# A helical minibinder against a Sphingobacterium response regulator domain

The starting design is a 70-residue minibinder that lays two helices against a response regulatory domain-containing protein from Sphingobacterium. All structures and binding effects here are computed, not measured, and may be mistaken.

Target sequence: MDTKSKCKIVYADDAMIHHVMMKAMAQSHSLDLVYCASNGRDLINYLIEHPKTLPEVCILDLHMPILNGIETAKIVRDKFPSIRIFGLTSSSDESERIEMLAGGVEQIFSKEDMSALLQQIC

Starting design: NKLTFKELVDPFIAIFREDAEKATRAQLIKVRKEFDEHYVFMMARVPDSNKPHVDYMKEQQNKILDRLLA

Co-folded model of the target and the binder:
């Protein structure tokens, strides 16, 4: 029985199917996916409500309602600077990808490369 | 150890079943459209050897949705 703590991650995406896939993949990579948020506001509220147990990594979809991935990344960078931020998106729009990186996202993966992302974090 | 794609099928279905049982009817109707988009995405990207597994996942997800939306 392994007592070593798993790396804690959170994920924001507005589609239930993406949450299910991330949960399955995180289990496969021995990651502790502690919360799946439906949009950036939901994610920010979660982080504010759990200040003593912040995740090590935050994974953001780009296009979400209410607060999108670019806006969310800037807030996470500013309010929770210890959290590493990664993008996971289907968008190939170069200007949006540049904005994500400028907002504090460390690296952006396309959704078909989710396994590569999960291998690399933590 | 990391699971291969085919080894993810059953965990995916189990997680989906659990999450779908908590979802509202409106969410379940939305997720059927999400499945159609996800199926197209997966079939465009997985190796041919994995395509039967994608079909099986879709079949099982639809059985769960049909039961819950009945």
């Amino acid at each position: 029985m392994d007592t070593k703590s798993k790396c804690k991650i959170v994920y924001a995406d507005d589609a239930m199917i993406h949450h299910v896939m991330m949960k399955a993949m995180a289990q496969s990579h021995s990651l502790d996916l502690v919360y799946c948020a439906s949009n950036g506001r939901d994610l920010i509220n979660y982080l504010i409500e759990h200040p003593k147990t912040l995740p090590e990594v935050c994974i953001l979809d780009l296009h979400m309602p209410i607060l999108n991935g670019i806006e969310t990344a800037k807030i996470v960078r500013d309010k929770f600077p210890s959290i590493r931020i990664f993008g996971l998106t289907s968008s190939s729009d170069e200007s949006e990808r540049i904005e994500m990186l400028a907002g504090g996202v460390e690296q952006i993966f396309s959704k078909e490369d989710m396994s590569a992302l999960l291998q690399q974090i933590c | 150890n990391k699971l291969t794609f085919k080894e993810l099928v059953d965990p995916f279905i189990a997680i989906f079943r659990e999450d779908a049982e908590k979802a509202t009817r409106a969410q379940l109707i939305k997720v059927r459209k999400e499945f159609d988009e996800h199926y197209v995405f997966m079939m465009a990207r997985v190796p041919d050897s994995n395509k039967p597994h994608v079909d099986y996942m879709k079949e099982q997800q639809n059985k769960i949705l049909d039961r819950l939306l009945a």

Binder helix 1 rests Leu8, Phe12, Ile15 and Phe16 on a largely hydrophobic target helix, from Met16 to Met25. Binder helix 2 meets the start of that helix and the target's loop residues Asp14, Ala15, Lys111 and Glu112.

Each mutant is built from and compared with the parent, the best design so far. Residues belong to the binder unless marked as the target's.

## The edges of the target's hydrophobic patch

What does Glu34→Val + Phe41→Lys do? Prediction: the pair is expected to impair binding severely. In the parent, Glu34 hydrogen-bonds to the backbone of target Met16 and Ile17, while Phe41 lies against target Lys111 and Glu112. The mutant cannot be placed reliably, and the two effects cannot be separated.

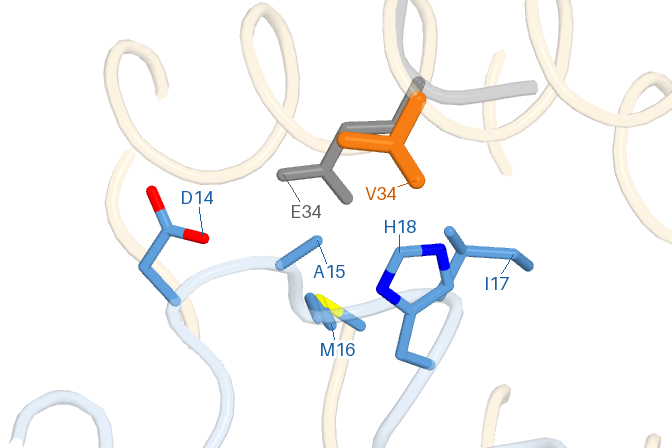
Glu34→Val, overlaid on the parent's pose near target Asp14 to His18, with the old side chain gray, the new one orange and target residues blue. Here and below, any dashes link polar atoms that lie close in one sampled model; only those that persist from model to model count as bonds in the text.

How does Val31→Ile fare? Prediction: it is inferior by the score. Both side chains touch target Met16, but Leu3 loses its packing against target Ser28, as does Arg45 against target Glu112. The extra bulk may shift how the binder sits.

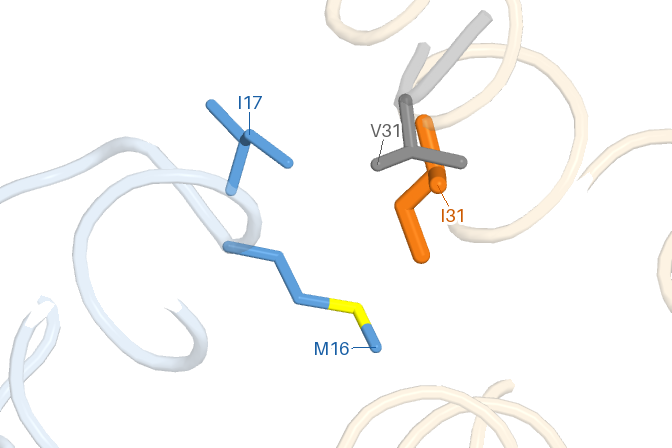
Val31→Ile beside target Met16 and Ile17.

What follows from Asp19→Lys? Prediction: computed affinity falls steeply. Asp19 forms a salt bridge with target Lys23, and the mutant has no dependable pose. Lysine probably turns that attraction into repulsion.

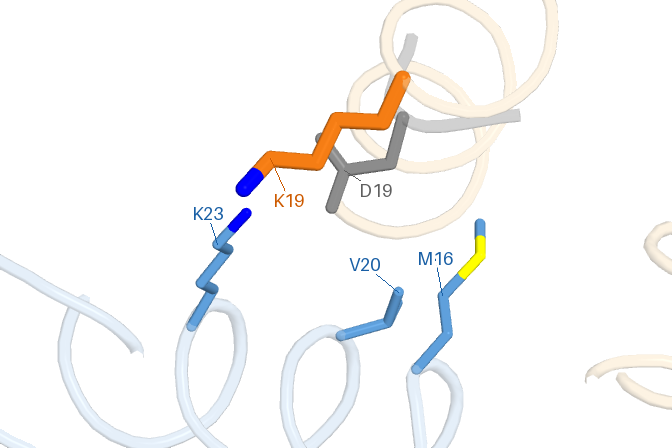
Asp19→Lys, overlaid on the parent's pose near target Met16, Val20 and Lys23.

What about Phe41→Asn? Prediction: modelled binding is reduced. Asparagine does not keep the ring's contact with target Lys111 and Glu112. Glu34 also loses its packing on target Ala15 and Ile17 and its hydrogen bond to the latter, suggesting that Phe41 helps seat helix 2.

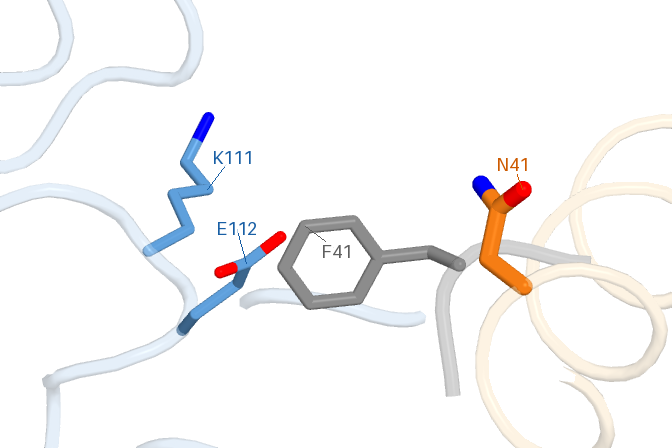
Phe41→Asn beside target Lys111 and Glu112.

How does Asp19→Tyr compare? Prediction: it is far inferior by the score. Tyrosine spreads over target Met16, His19, Val20 and Lys23 but gives up the salt bridge. Broader contact apparently cannot replace the matched charge.

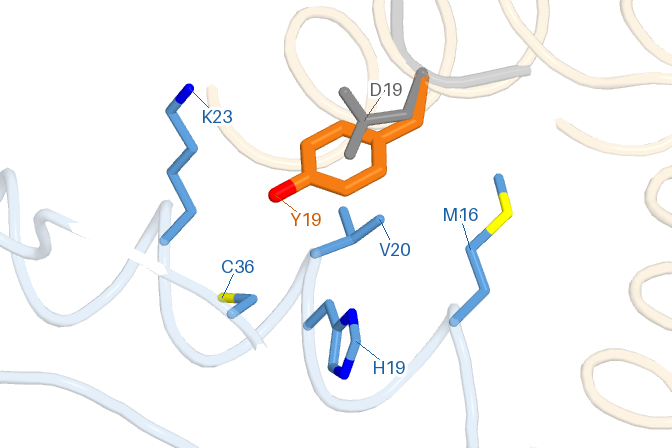
Asp19→Tyr with target Met16, His19, Val20 and Lys23.

## Along the target helix

What happens with Pro11→Leu + Val31→Leu? Prediction: the pair is expected to boost binding greatly, and this mutant becomes the parent. Pro11 has no stable contact, whereas Leu11 reaches target Ala24 and Gln27. Leu31 keeps valine's contact with target Met16 and adds Ile17. Nearby, Phe16 shifts from target Met16 to Ile17, and the binder's Ala23 meets target Met16. Removing a proline may also steady helix 1, but neither edit can be credited alone.

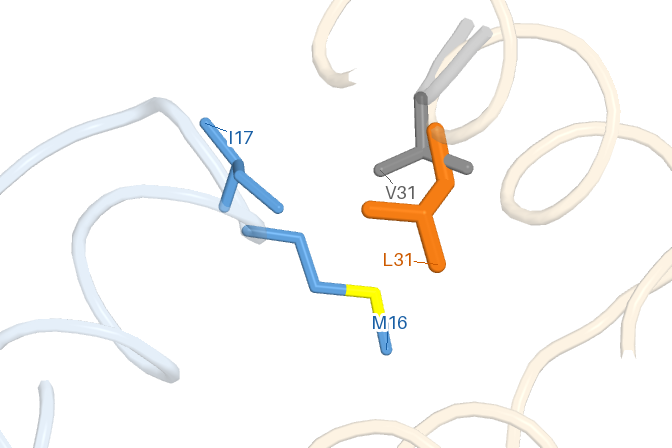
Val31→Leu beside target Met16 and Ile17.

What does Leu31→Arg do? Prediction: modelled affinity falls sharply. Leucine nestles against target Met16 and Ile17, while the mutant finds no convincing placement. A long, charged side chain probably suits these nonpolar neighbours poorly.

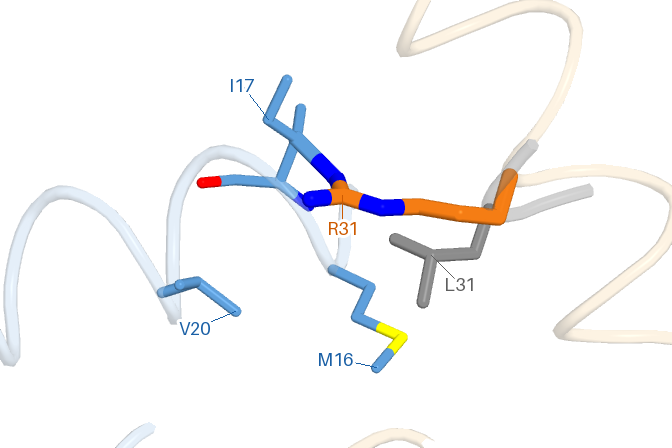
Leu31→Arg near target Met16, Ile17 and Val20.

And Ile15→Asp? Prediction: it is expected to diminish binding greatly. Ile15 covers target Val20, Lys23 and Ala24, and with aspartate the pose becomes uncertain. Burying a carboxylate likely costs more than the nearby lysine can repay.

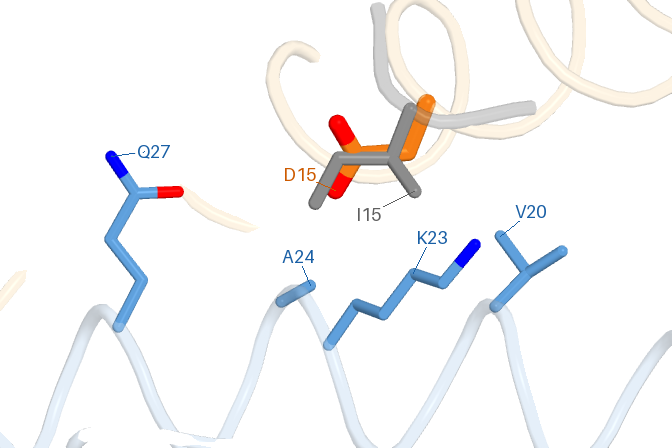
Ile15→Asp among target Val20, Lys23, Ala24 and Gln27.

How does Leu31→Lys + Phe35→Met fare? Prediction: it is far inferior by the score. Both original residues touch target Ile17, and no reliable complex emerges for the mutant. The arginine result makes lysine a suspect, though methionine may contribute.

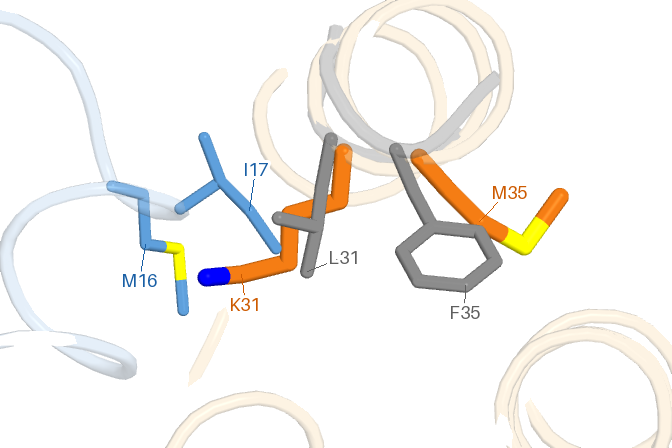
Leu31→Lys + Phe35→Met, overlaid on the parent's pose by target Met16 and Ile17.

What comes of Phe12→Ser + Leu31→Lys? Prediction: computed binding is much reduced. In the parent, Phe12 contacts target Ile17, Val20 and Met21, and Leu31 contacts target Met16 and Ile17. Both edits bring polar groups to this hydrophobic surface, so either could explain why the mutant has no clear pose.

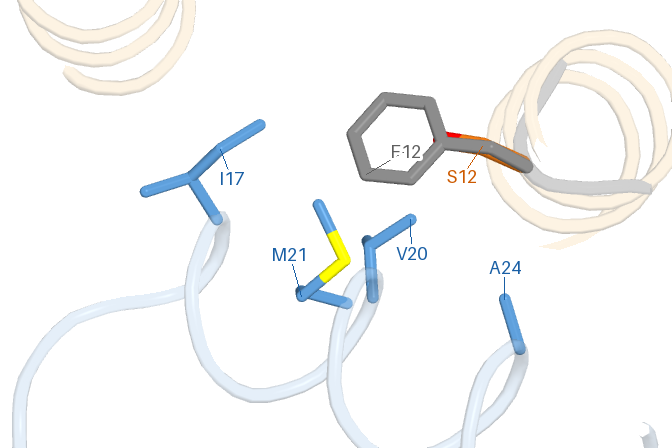
Phe12→Ser, overlaid on the parent's pose near target Ile17, Val20, Met21 and Ala24.

What about Leu31→His? Prediction: modelled binding is essentially unchanged, and Leu31 stays. Histidine still lies against target Met16 and Ile17 and adds a hydrogen bond to the latter's backbone. Glu34, however, loses its bond to target Met16, so gains and losses may cancel. The position seems to accept some polarity when packing survives.

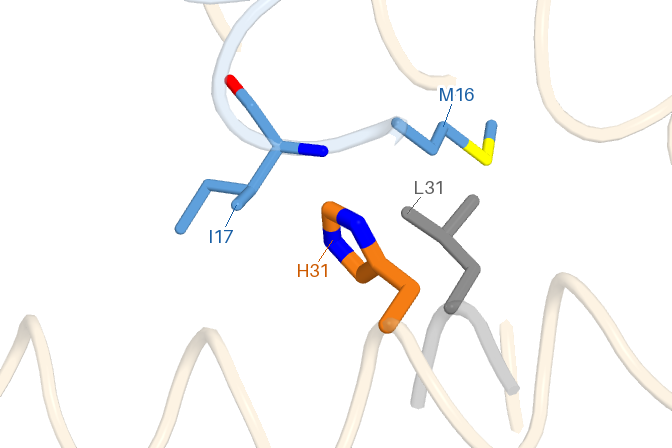
Leu31→His beside target Met16 and Ile17.

How does Phe12→Val compare? Prediction: it is expected to improve binding, and Val12 is carried forward. Valine keeps the contact with target Met21 but no longer reaches Ile17 or Val20. The contacts do not explain the gain, although the ring may have been a tight fit.

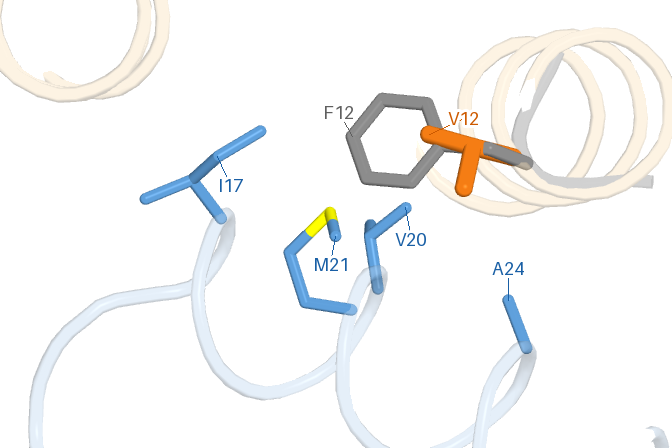
Phe12→Val with target Ile17, Val20, Met21 and Ala24.

## Binder helix 2 and the N-terminal loop

What does Glu34→Ile + Phe41→Lys do? Prediction: computed affinity falls a long way. Ile34 only grazes target Ile17 and cannot make glutamate's hydrogen bonds, while Lys41 loses the ring's contact with target Glu112. Lys30 also lets go of the backbone of target Asp14, suggesting that the pair loosens helix 2.

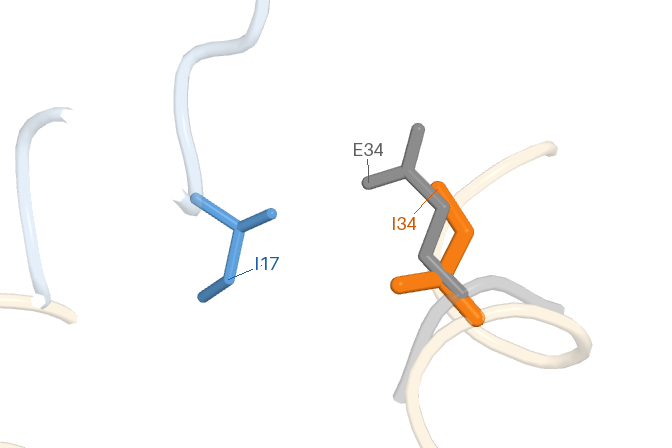
Glu34→Ile near target Ile17, with the parent overlaid on the mutant's pose.

What follows from Lys2→Asn? Prediction: modelled binding is about the same, so the parent stays. Lysine brushes target Gln119 and asparagine brushes target Ser28. This loop position appears to contribute little either way.

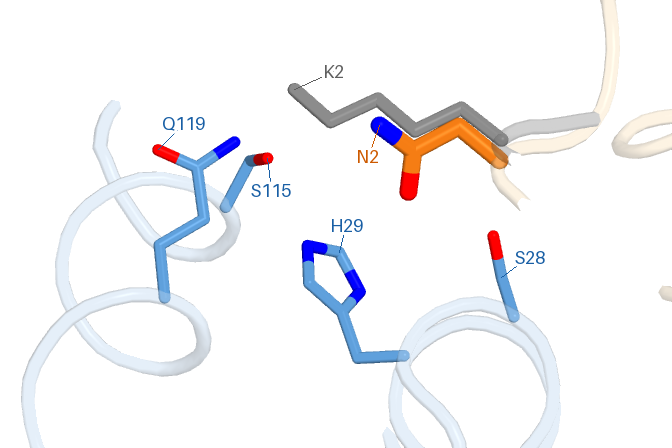
Lys2→Asn near target Ser28, His29, Ser115 and Gln119.

And Phe35→Val? Prediction: the mutant is superior by the score and becomes the parent. By this point Phe35 has only marginal contact with target Ile17, as does its replacement, so the contacts leave the gain unexplained.

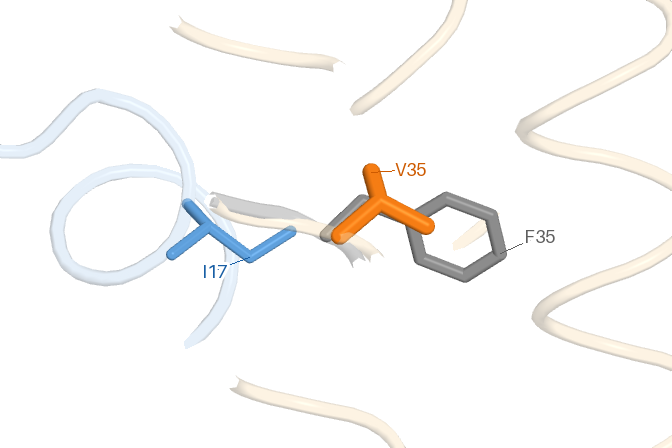
Phe35→Val beside target Ile17.

How does Glu34→Ile fare alone? Prediction: it is expected to impair binding severely. Glu34 rests on target Ala15 and Ile17 and hydrogen-bonds to the backbone of target Met16 and Ile17; without it, there is no trustworthy pose. Backbone NH groups are exposed at the start of a helix, and glutamate probably caps them as no hydrocarbon side chain can.

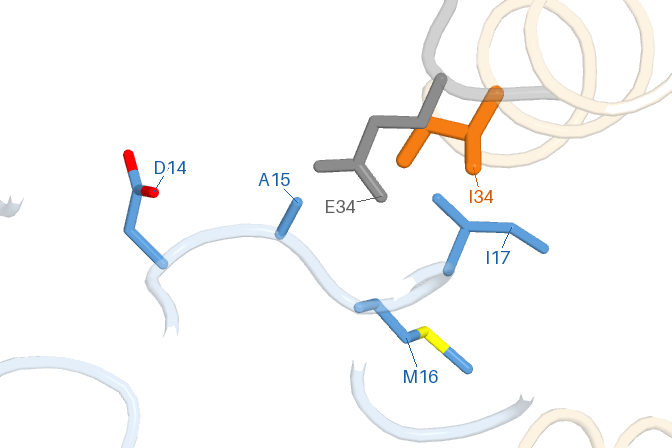
Glu34→Ile with target Asp14, Ala15, Met16 and Ile17.

What happens with Lys2→Asn + His38→Asn? Prediction: computed binding holds roughly level, and neither edit is kept. Position 2 remains peripheral. Asn38 retains histidine's contact with target Ile17 but loses Met21, which the binder's Met42 now touches, perhaps in compensation.

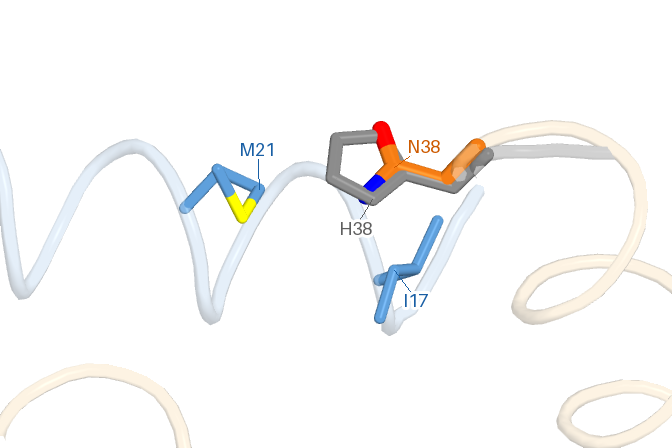
His38→Asn beside target Ile17 and Met21.

## The whole interface

The best design carries Pro11→Leu + Phe12→Val + Val31→Leu + Phe35→Val. Its predicted binding is greatly improved over the start, and its interface is modelled with confidence.

Final design: NKLTFKELVDLVIAIFREDAEKATRAQLIKLRKEVDEHYVFMMARVPDSNKPHVDYMKEQQNKILDRLLA

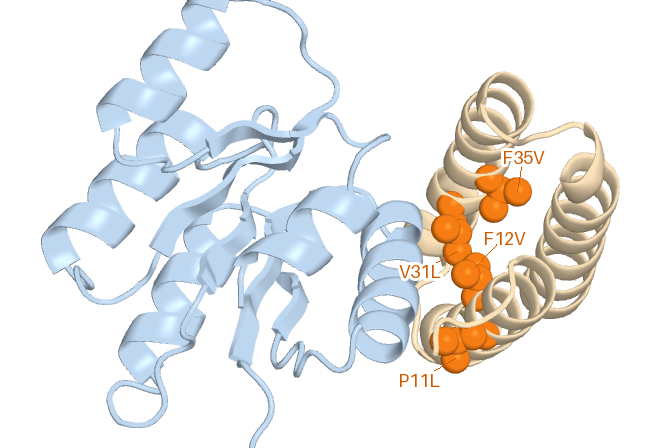
The final complex, with the target pale blue, the binder pale orange and side chains that differ from the start as orange spheres.

The predictions favor a binder that covers the target helix with nonpolar side chains: Ile15 over target Val20 and Ala24, and the jointly introduced Leu11 and Leu31 toward either end. Histidine is tolerated at position 31. More bulk does not always help, since valine is preferred to phenylalanine at positions 12 and 35.

Around that core, they favor two acidic anchors, Asp19 paired with target Lys23 and Glu34 bonded to the backbone of target Met16 and Ile17, along with the Phe41 ring against target Glu112. The changes to avoid are giving up either acid, putting aspartate at position 15 or a positive charge at 31, and trading Phe41 for a small polar residue.